Q: The target is the gas vesicle accessory protein GvpU from an unclassified Pseudomonas.

Target sequence: MKDPFLATLVKTVHDHSLSFGITLITQGGVISGHLISTKEYFEDFSNSIANAWPGGPSEDVRSGFAAWSEFRKADDAGHDEFIHLKNARYVYGNQLVPNGKIGILWRGKLSEVTGFSLGACEVS

Starting minibinder: GRIRIPPDFEEMLESLRDLLERYARAIRQAPGSPDARELAREYRELLELYRRVRAEEREAERAQ

Backbone model:
């Protein structure tokens, strides 16, 4: 069972490559970040792996990550099952985890979200 | 420090407004065509979402 308003936001982000801040209440905790498309998630994931490759990515490594991009096309039908965030952080009391400059990529089931608020958490 | 969750309606509303403007421009360039009819249908769906988010923004402002 999923929130139809949240599902509409996710679909709109998917269809038009939008992004905006959001905070999700899930069974695993409160996660805050920027809602992104499935395509952007796997692009960022693939790039993070390629950029961490010692000596930079070779042609064979780049070709392997291009195959990961094909998963994006095959996973387009999953936009109504999953929600993806970038620069995401877990909220524990008055702390964000991670608390550095860079958050994490995050993927979860839309049906596991029990509530949400527009806007990403910040430390004042 | 303290954690705050500021409303982020402005970022979403601006994105939707930009998208609506691109649709309106495309429709004007080929009015009456089958392509323009499809774009007009999508435009209406996006406009309904924009209005819904605007309503959520106004409700959030009244609650403060």
């Amino acid at each position: 069972m999923k929130d139809p308003f949240l599902a509409t936001l996710v679909k709109t982000v998917h269809d038009h490559s939008l992004s905006f801040g959001i905070t999700l209440i899930t069974q695993g905790g409160v996660i805050s970040g920027h809602l992104i498309s499935t395509k952007e998630y796997f692009e960022d994931f693939s790039n993070s792996i390629a950029n961490a490759w010692p000596g930079g990515p070779s042609e064979d490594v780049r070709s392997g990550f291009a195959a990961w991009s094909e998963f994006r096309k095959a996973d387009d039908a999953g936009h109504d099952e999953f929600i993806h965030l970038k620069n995401a952080r877990y909220v524990y009391g008055n702390q964000l985890v991670p608390n550095g400059k860079i958050g994490i990529l995050w993927r979860g089931k839309l049906s596991e979200v029990t509530g949400f608020s527009l806007g990403a958490c910040e430390v004042s | 420090g303290r954690i705050r969750i500021p409303p982020d309606f402005e970022e979403m509303l601006e994105s939707l407004r930009d998208l609506l403007e691109r649709y309106a421009r495309a429709i004007r360039q080929a009015p009456g065509s089958p392509d323009a009819r499809e774009l007009a249908r999508e435009y209406r769906e996006l406009l309904e979402l924009y209005r819904r988010v605007r309503a959520e923004e106004r409700e959030a402002e009244r609650a403060q």

A: All structures and binding outcomes here come from computation, not measurement.

Q: The first mutant is p.Arg2Val, in the binder's strand. What does Arg2 touch, and what happens?

A: The starting design has no reliable placement on the target, so its contacts are unknown. Predicted binding is essentially unchanged, and the placement stays uncertain. The starting design remains the parent sequence, the best so far.

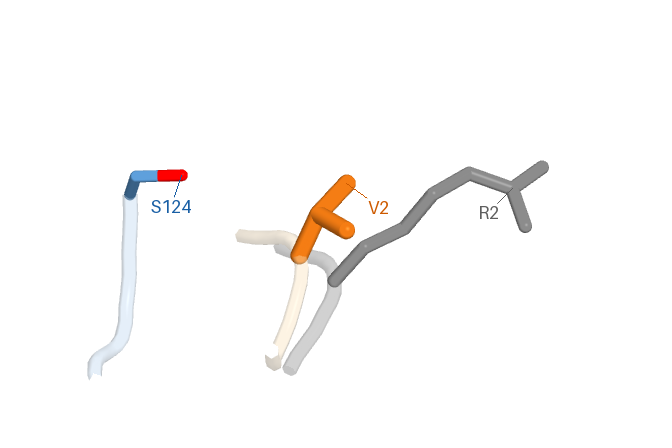
p.Arg2Val near target Ser124, with the old side chain gray, the new one orange and target residues blue. The close-ups each come from a single predicted structure, whose polar contacts are dashed; the text follows the consensus of the predictions, so the two can differ.

Q: What about p.Ile5Pro, further along that strand?

A: Ile5 has no known partners either. The mutant is predicted to bind more weakly and is dropped. It still lacks a dependable pose, so contacts cannot say why.

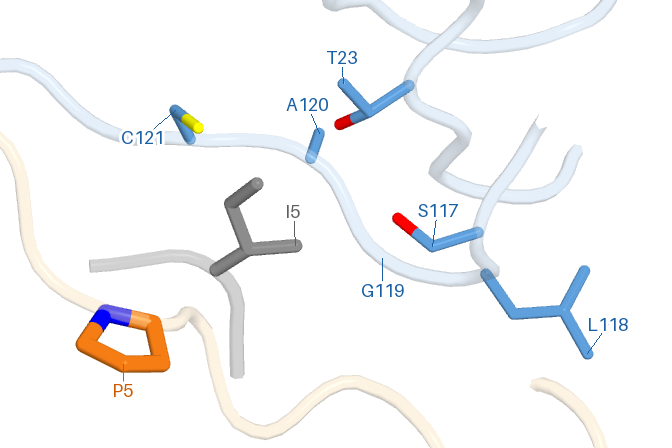
p.Ile5Pro with target Ser117, Gly119 and Cys121.

Q: And p.Glu56Asp, in the second helix?

A: This shortens an acidic side chain whose contacts are likewise unknown. It is expected to reduce affinity and is discarded, with no trustworthy pose to explain the loss.

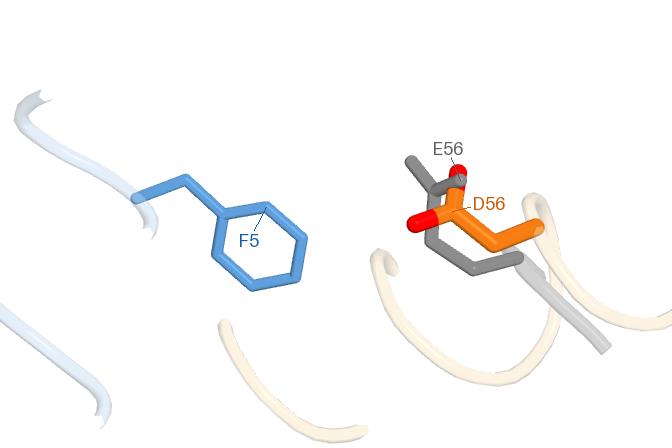
p.Glu56Asp with target Phe5.

Q: Suppose p.Pro7Ala, p.Asp8Leu, p.Glu11Gln and p.Leu46Ile come together?

A: These span the loop after the strand and both helices, all without established contacts. Predicted binding is weaker, so the parent sequence stays. The pose is unresolved, and no single mutation can be blamed.

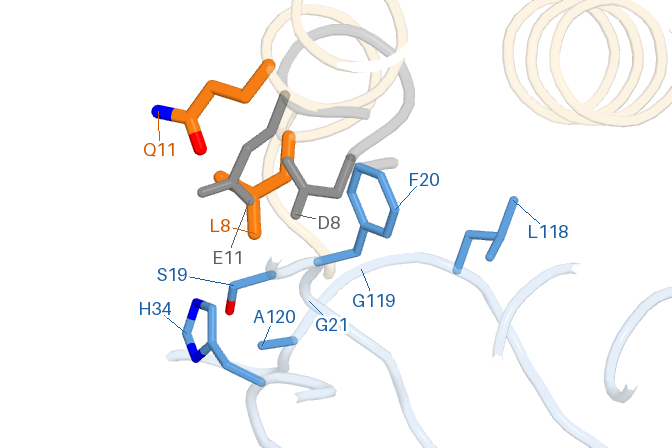
p.Asp8Leu and p.Glu11Gln with target residues including Phe20 and Leu118.

Q: Next come p.Arg2Val, p.Ile5Pro, p.Pro6Lys and p.Leu47Gln together. How do they fare?

A: The old residues, in the strand, loop and second helix, have no assignable partners. This mutant is predicted to bind far more tightly and becomes the parent sequence.

A defined pose appears. Binder Val2 and Lys6 form backbone hydrogen bonds with target Ser124 and Ala120, respectively, and Lys6 also lies against target Glu122. Binder Pro5 rests on target Ser117, Gly119 and Cys121, while Gln47 makes no lasting contact.

The binder's strand apparently pairs with a target strand. Replacing Pro6 may help by supplying the backbone NH that proline lacks. But neither Val2 nor Pro5 helps alone, and the other mutations are not isolated, so credit belongs to the combination.

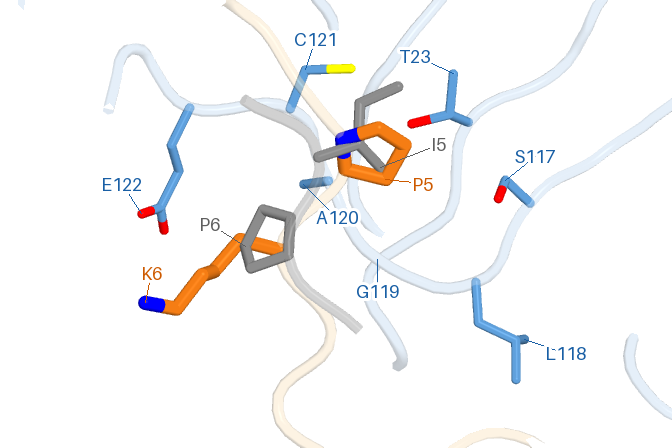
p.Ile5Pro and p.Pro6Lys with target residues including Ala120, Cys121 and Glu122.

Q: What does p.Ile3Phe do in that strand?

A: Ile3 nestles among target Val91, Asn94, Gln95, Leu96, Cys121 and Val123. The mutant is expected to be a weaker binder and is set aside.

Phe3 reaches target Glu122 but loses both valines. Despite new contacts elsewhere, binder Gly1 loses its hydrogen bond to target Asn94, and Val2 its backbone pairing with target Ser124. The ring probably crowds the site and displaces the strand's tip.

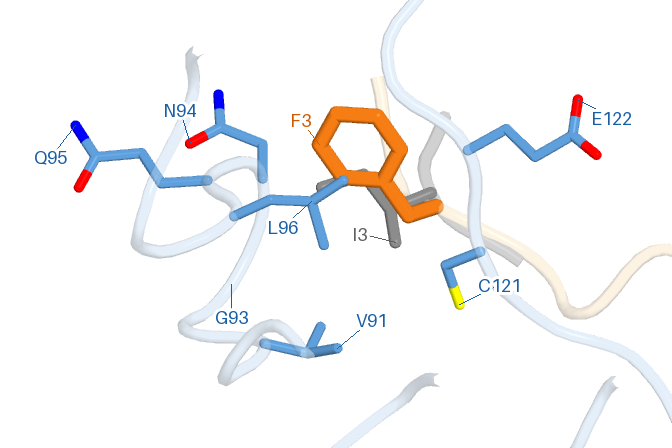
p.Ile3Phe with target residues including Val91, Asn94 and Leu96.

Q: How about p.Arg22Ser, in the first helix?

A: Arg22 has no persistent contact with the target. Predicted binding hardly moves, and the parent sequence stands. Ser22 makes none either, which suggests this side chain matters little.

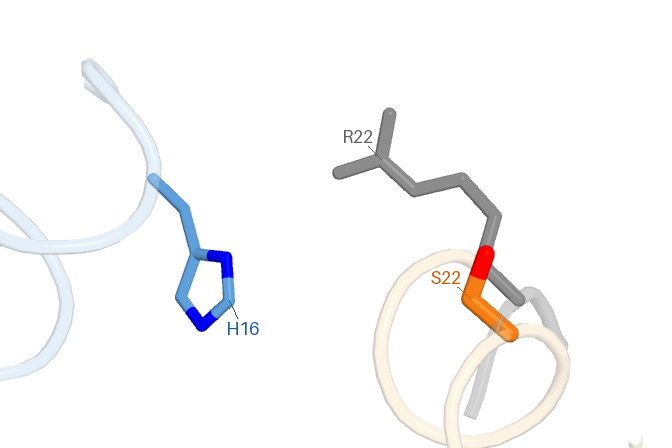
p.Arg22Ser with target His16.

Q: What follows from combining p.Val2Ala, p.Ile3Leu, p.Arg22His and p.Leu49Phe?

A: Val2 pairs with target Ser124, Ile3 fills the site around target Leu96, and Arg22 is free. Leu49, in the second helix, meets target Phe5, Thr8, Leu9 and Thr12. Predicted binding is far weaker, and the mutant is rejected.

The defined pose disappears. Reshaping both hydrophobic contact points may be too disruptive, but the individual effects cannot be separated.

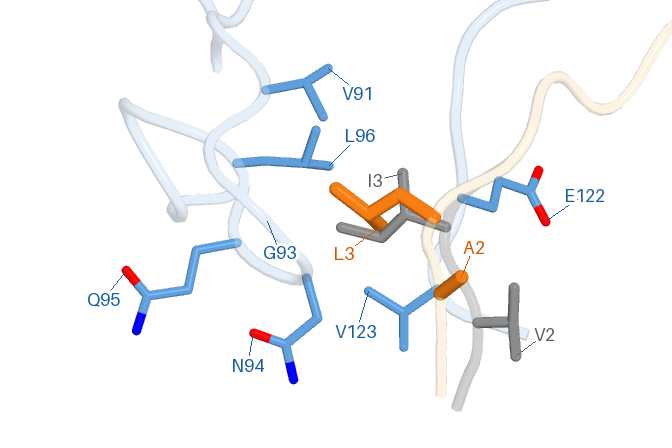
p.Ile3Leu and p.Val2Ala with target residues including Val91, Leu96 and Val123.

Q: What if the loop takes p.Lys6Arg?

A: Lys6 bonds to the backbone of target Ala120 and leans on target Glu122. Expected affinity is about the same, so lysine stays. Arg6 preserves both contacts and adds a salt bridge to Glu122, which may be too exposed to water to contribute much.

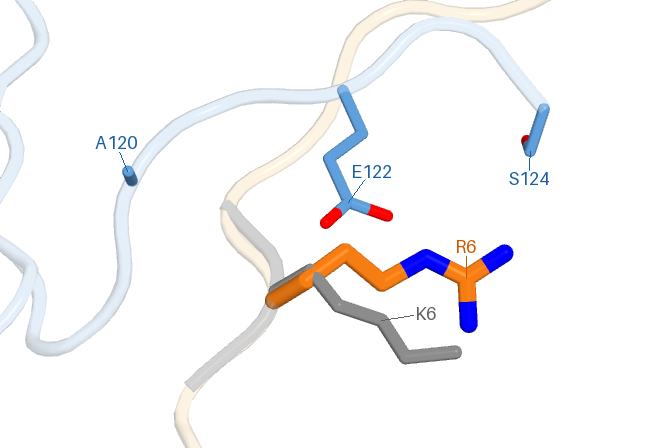
p.Lys6Arg with target Ala120, Glu122 and Ser124.

Q: And p.Ile3Tyr?

A: This again replaces the isoleucine lying among target Val91, Leu96 and Val123. It is predicted to diminish binding, so Ile3 is retained.

Tyr3 keeps target Val123 and gains Glu122 but loses Val91, and binder Gly1 again lets go of target Asn94. Gains elsewhere, including a salt bridge from binder Glu45 to target Lys11, do not compensate. Both aromatic results suggest that this site prefers a compact side chain.

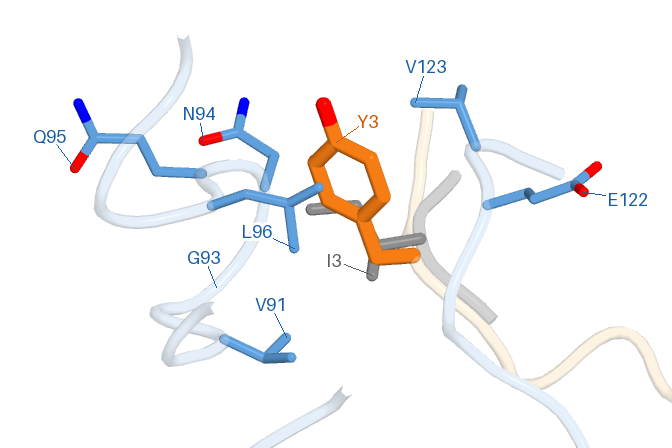
p.Ile3Tyr with target residues including Val91, Leu96 and Val123.

Q: What about the neighboring p.Arg4Tyr?

A: Arg4 pairs with target Glu122 through its backbone. The mutant is predicted to bind about as tightly and is not adopted.

Tyr4 keeps that bond and lays its ring against target Glu122 and Ser124, and the bridge from binder Glu45 to target Lys11 appears again. The backbone probably does the main work here.

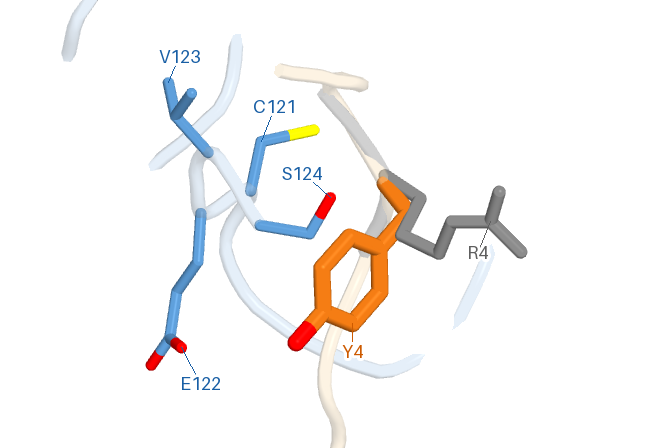
p.Arg4Tyr with target Glu122 and Ser124.

Q: How does p.Glu11Tyr fare in the first helix?

A: Glu11 has no consistent partner on the target. The mutation is expected to enhance affinity and enters the parent sequence. Tyr11 settles against target Phe20, likely covering nonpolar surface that suits an aromatic ring better than a charged carboxylate.

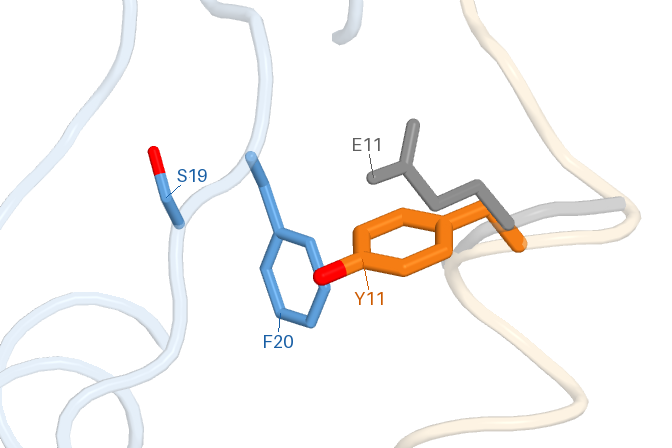
p.Glu11Tyr with target Ser19 and Phe20.

Q: With Tyr11 in place, what does p.Lys6Arg do?

A: Lys6 still contacts target Ala120 and Glu122. Predicted binding is much as before, and lysine remains. Arg6 holds the same contacts, this time without the salt bridge, while binder Ile3 gains a backbone hydrogen bond to target Asn94. These basic residues seem interchangeable here.

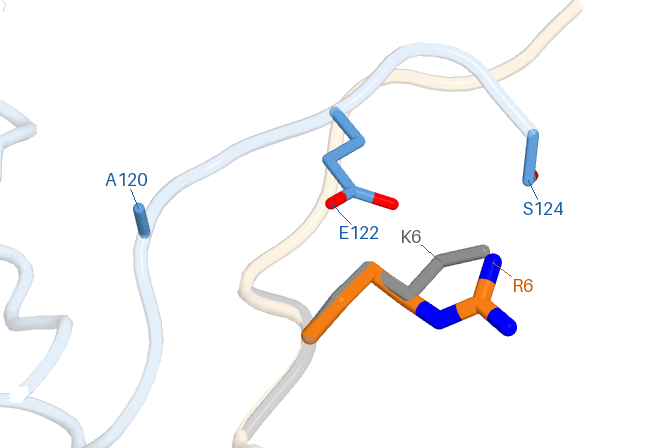
p.Lys6Arg with target Ala120, Glu122 and Ser124.

Q: And p.Glu42Ala, in the second helix?

A: Glu42 only grazes target Lys11. Expected affinity shows no real change, so the parent sequence is kept. Ala42 has no regular contact, suggesting that the glancing one is worth little.

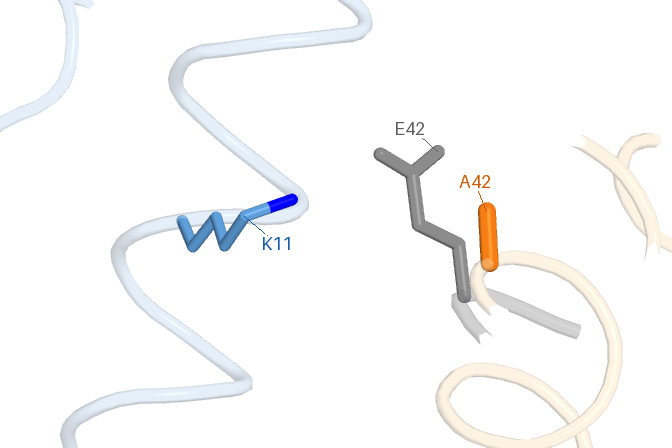
p.Glu42Ala with target Lys11.

Q: Further along that helix, what about p.Arg52Asn?

A: Arg52 lies against target Phe5. The mutant is predicted to bind more tightly and becomes the parent sequence.

Asn52 still touches Phe5, and binder Val53 now reaches target Leu118. A shorter, neutral side chain may let the helix sit more snugly on this hydrophobic patch.

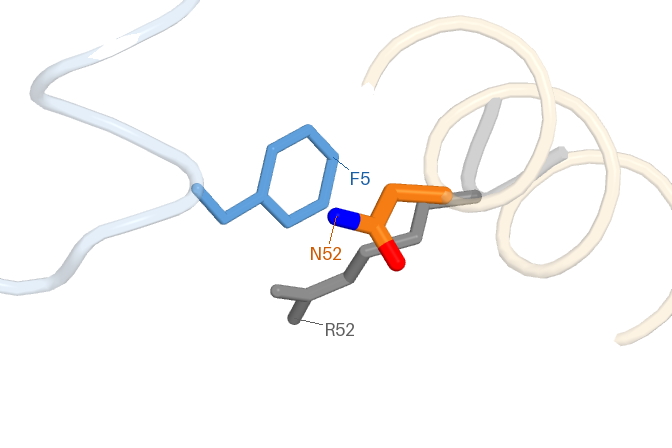
p.Arg52Asn with target Phe5.

Q: What happens with p.Glu21Ala, in the first helix?

A: Glu21 does not engage the target. Predicted binding stays level, and the mutation is not carried forward. Ala21 is also out of contact, which probably explains the indifference.

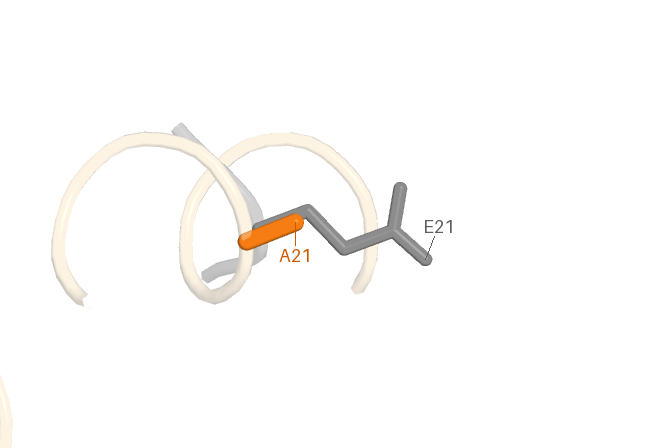
p.Glu21Ala, with no target residue close enough to draw.

Q: And p.Lys6Asn?

A: Lys6 has its backbone bond to target Ala120 and its contact with target Glu122. The mutant is expected to be a comparable binder, so the parent sequence holds. Asn6 retains both and adds a hydrogen bond to Glu122. Positive charge thus seems unnecessary, with the backbone bond common to lysine, arginine and asparagine.

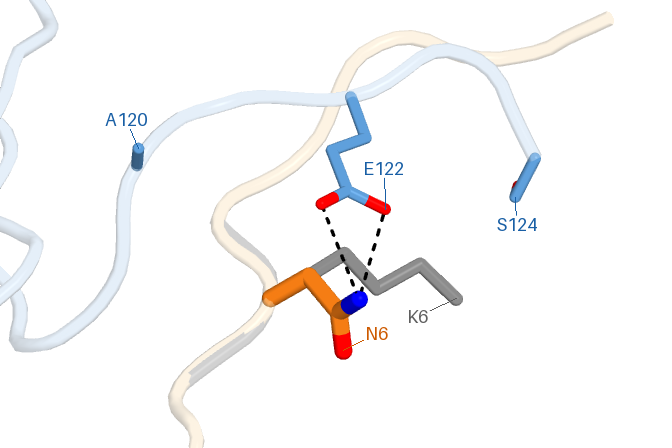
p.Lys6Asn with target Ala120, Glu122 and Ser124.

Q: Which design is best overall?

A: The one carrying p.Arg2Val, p.Ile5Pro, p.Pro6Lys, p.Glu11Tyr, p.Leu47Gln and p.Arg52Asn. It is predicted to bind far more tightly than the starting design, with a confidently modelled interface.

Final sequence: GVIRPKPDFEYMLESLRDLLERYARAIRQAPGSPDARELAREYRELQELYRNVRAEEREAERAQ

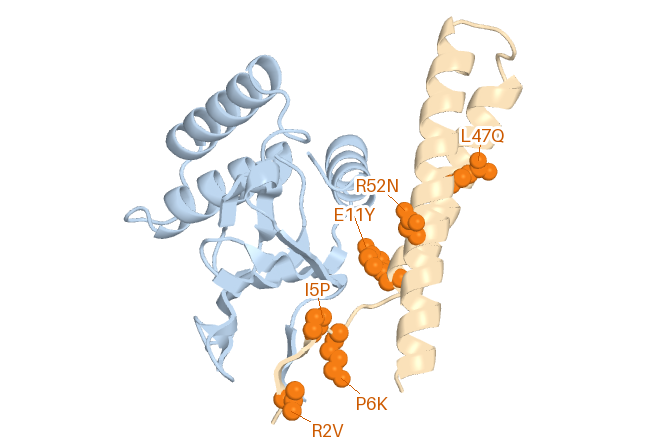
The final complex, with the target pale blue, the binder pale orange and side chains that differ from the start as orange spheres.

Q: What does this target want from a binder?

A: The predictions favor a strand whose backbone at positions 2, 4 and 6 pairs with target Ser124, Glu122 and Ala120. Side chains at 4 and 6 can vary, though proline at 6 is probably best avoided. Position 3 favors compact, branched isoleucine over aromatic rings beside target Leu96 and Val123. Pro5 fits against target Cys121, but is favored only in the combination that establishes the pose.

On the first helix, the predictions favor aromatic Tyr11, which joins Met12 on target Phe20, while binder Leu19 and Tyr23 meet target His16. On the second, hydrophobic Leu46, Leu49 and Val53 cover target Thr12, Phe5 and Leu118, and small, neutral asparagine is preferred to arginine at 52. Binder Glu45 pairs with target Lys11, and Glu56 lies against target Phe5 and Leu118, though several of these helix contacts are never varied alone.

Changing binder positions 21, 22 or 42, or adding polar contacts to target Glu122, brings little predicted gain. Reshaping Ile3 and Leu49 together is a risk, since the mutant that includes both changes loses its pose.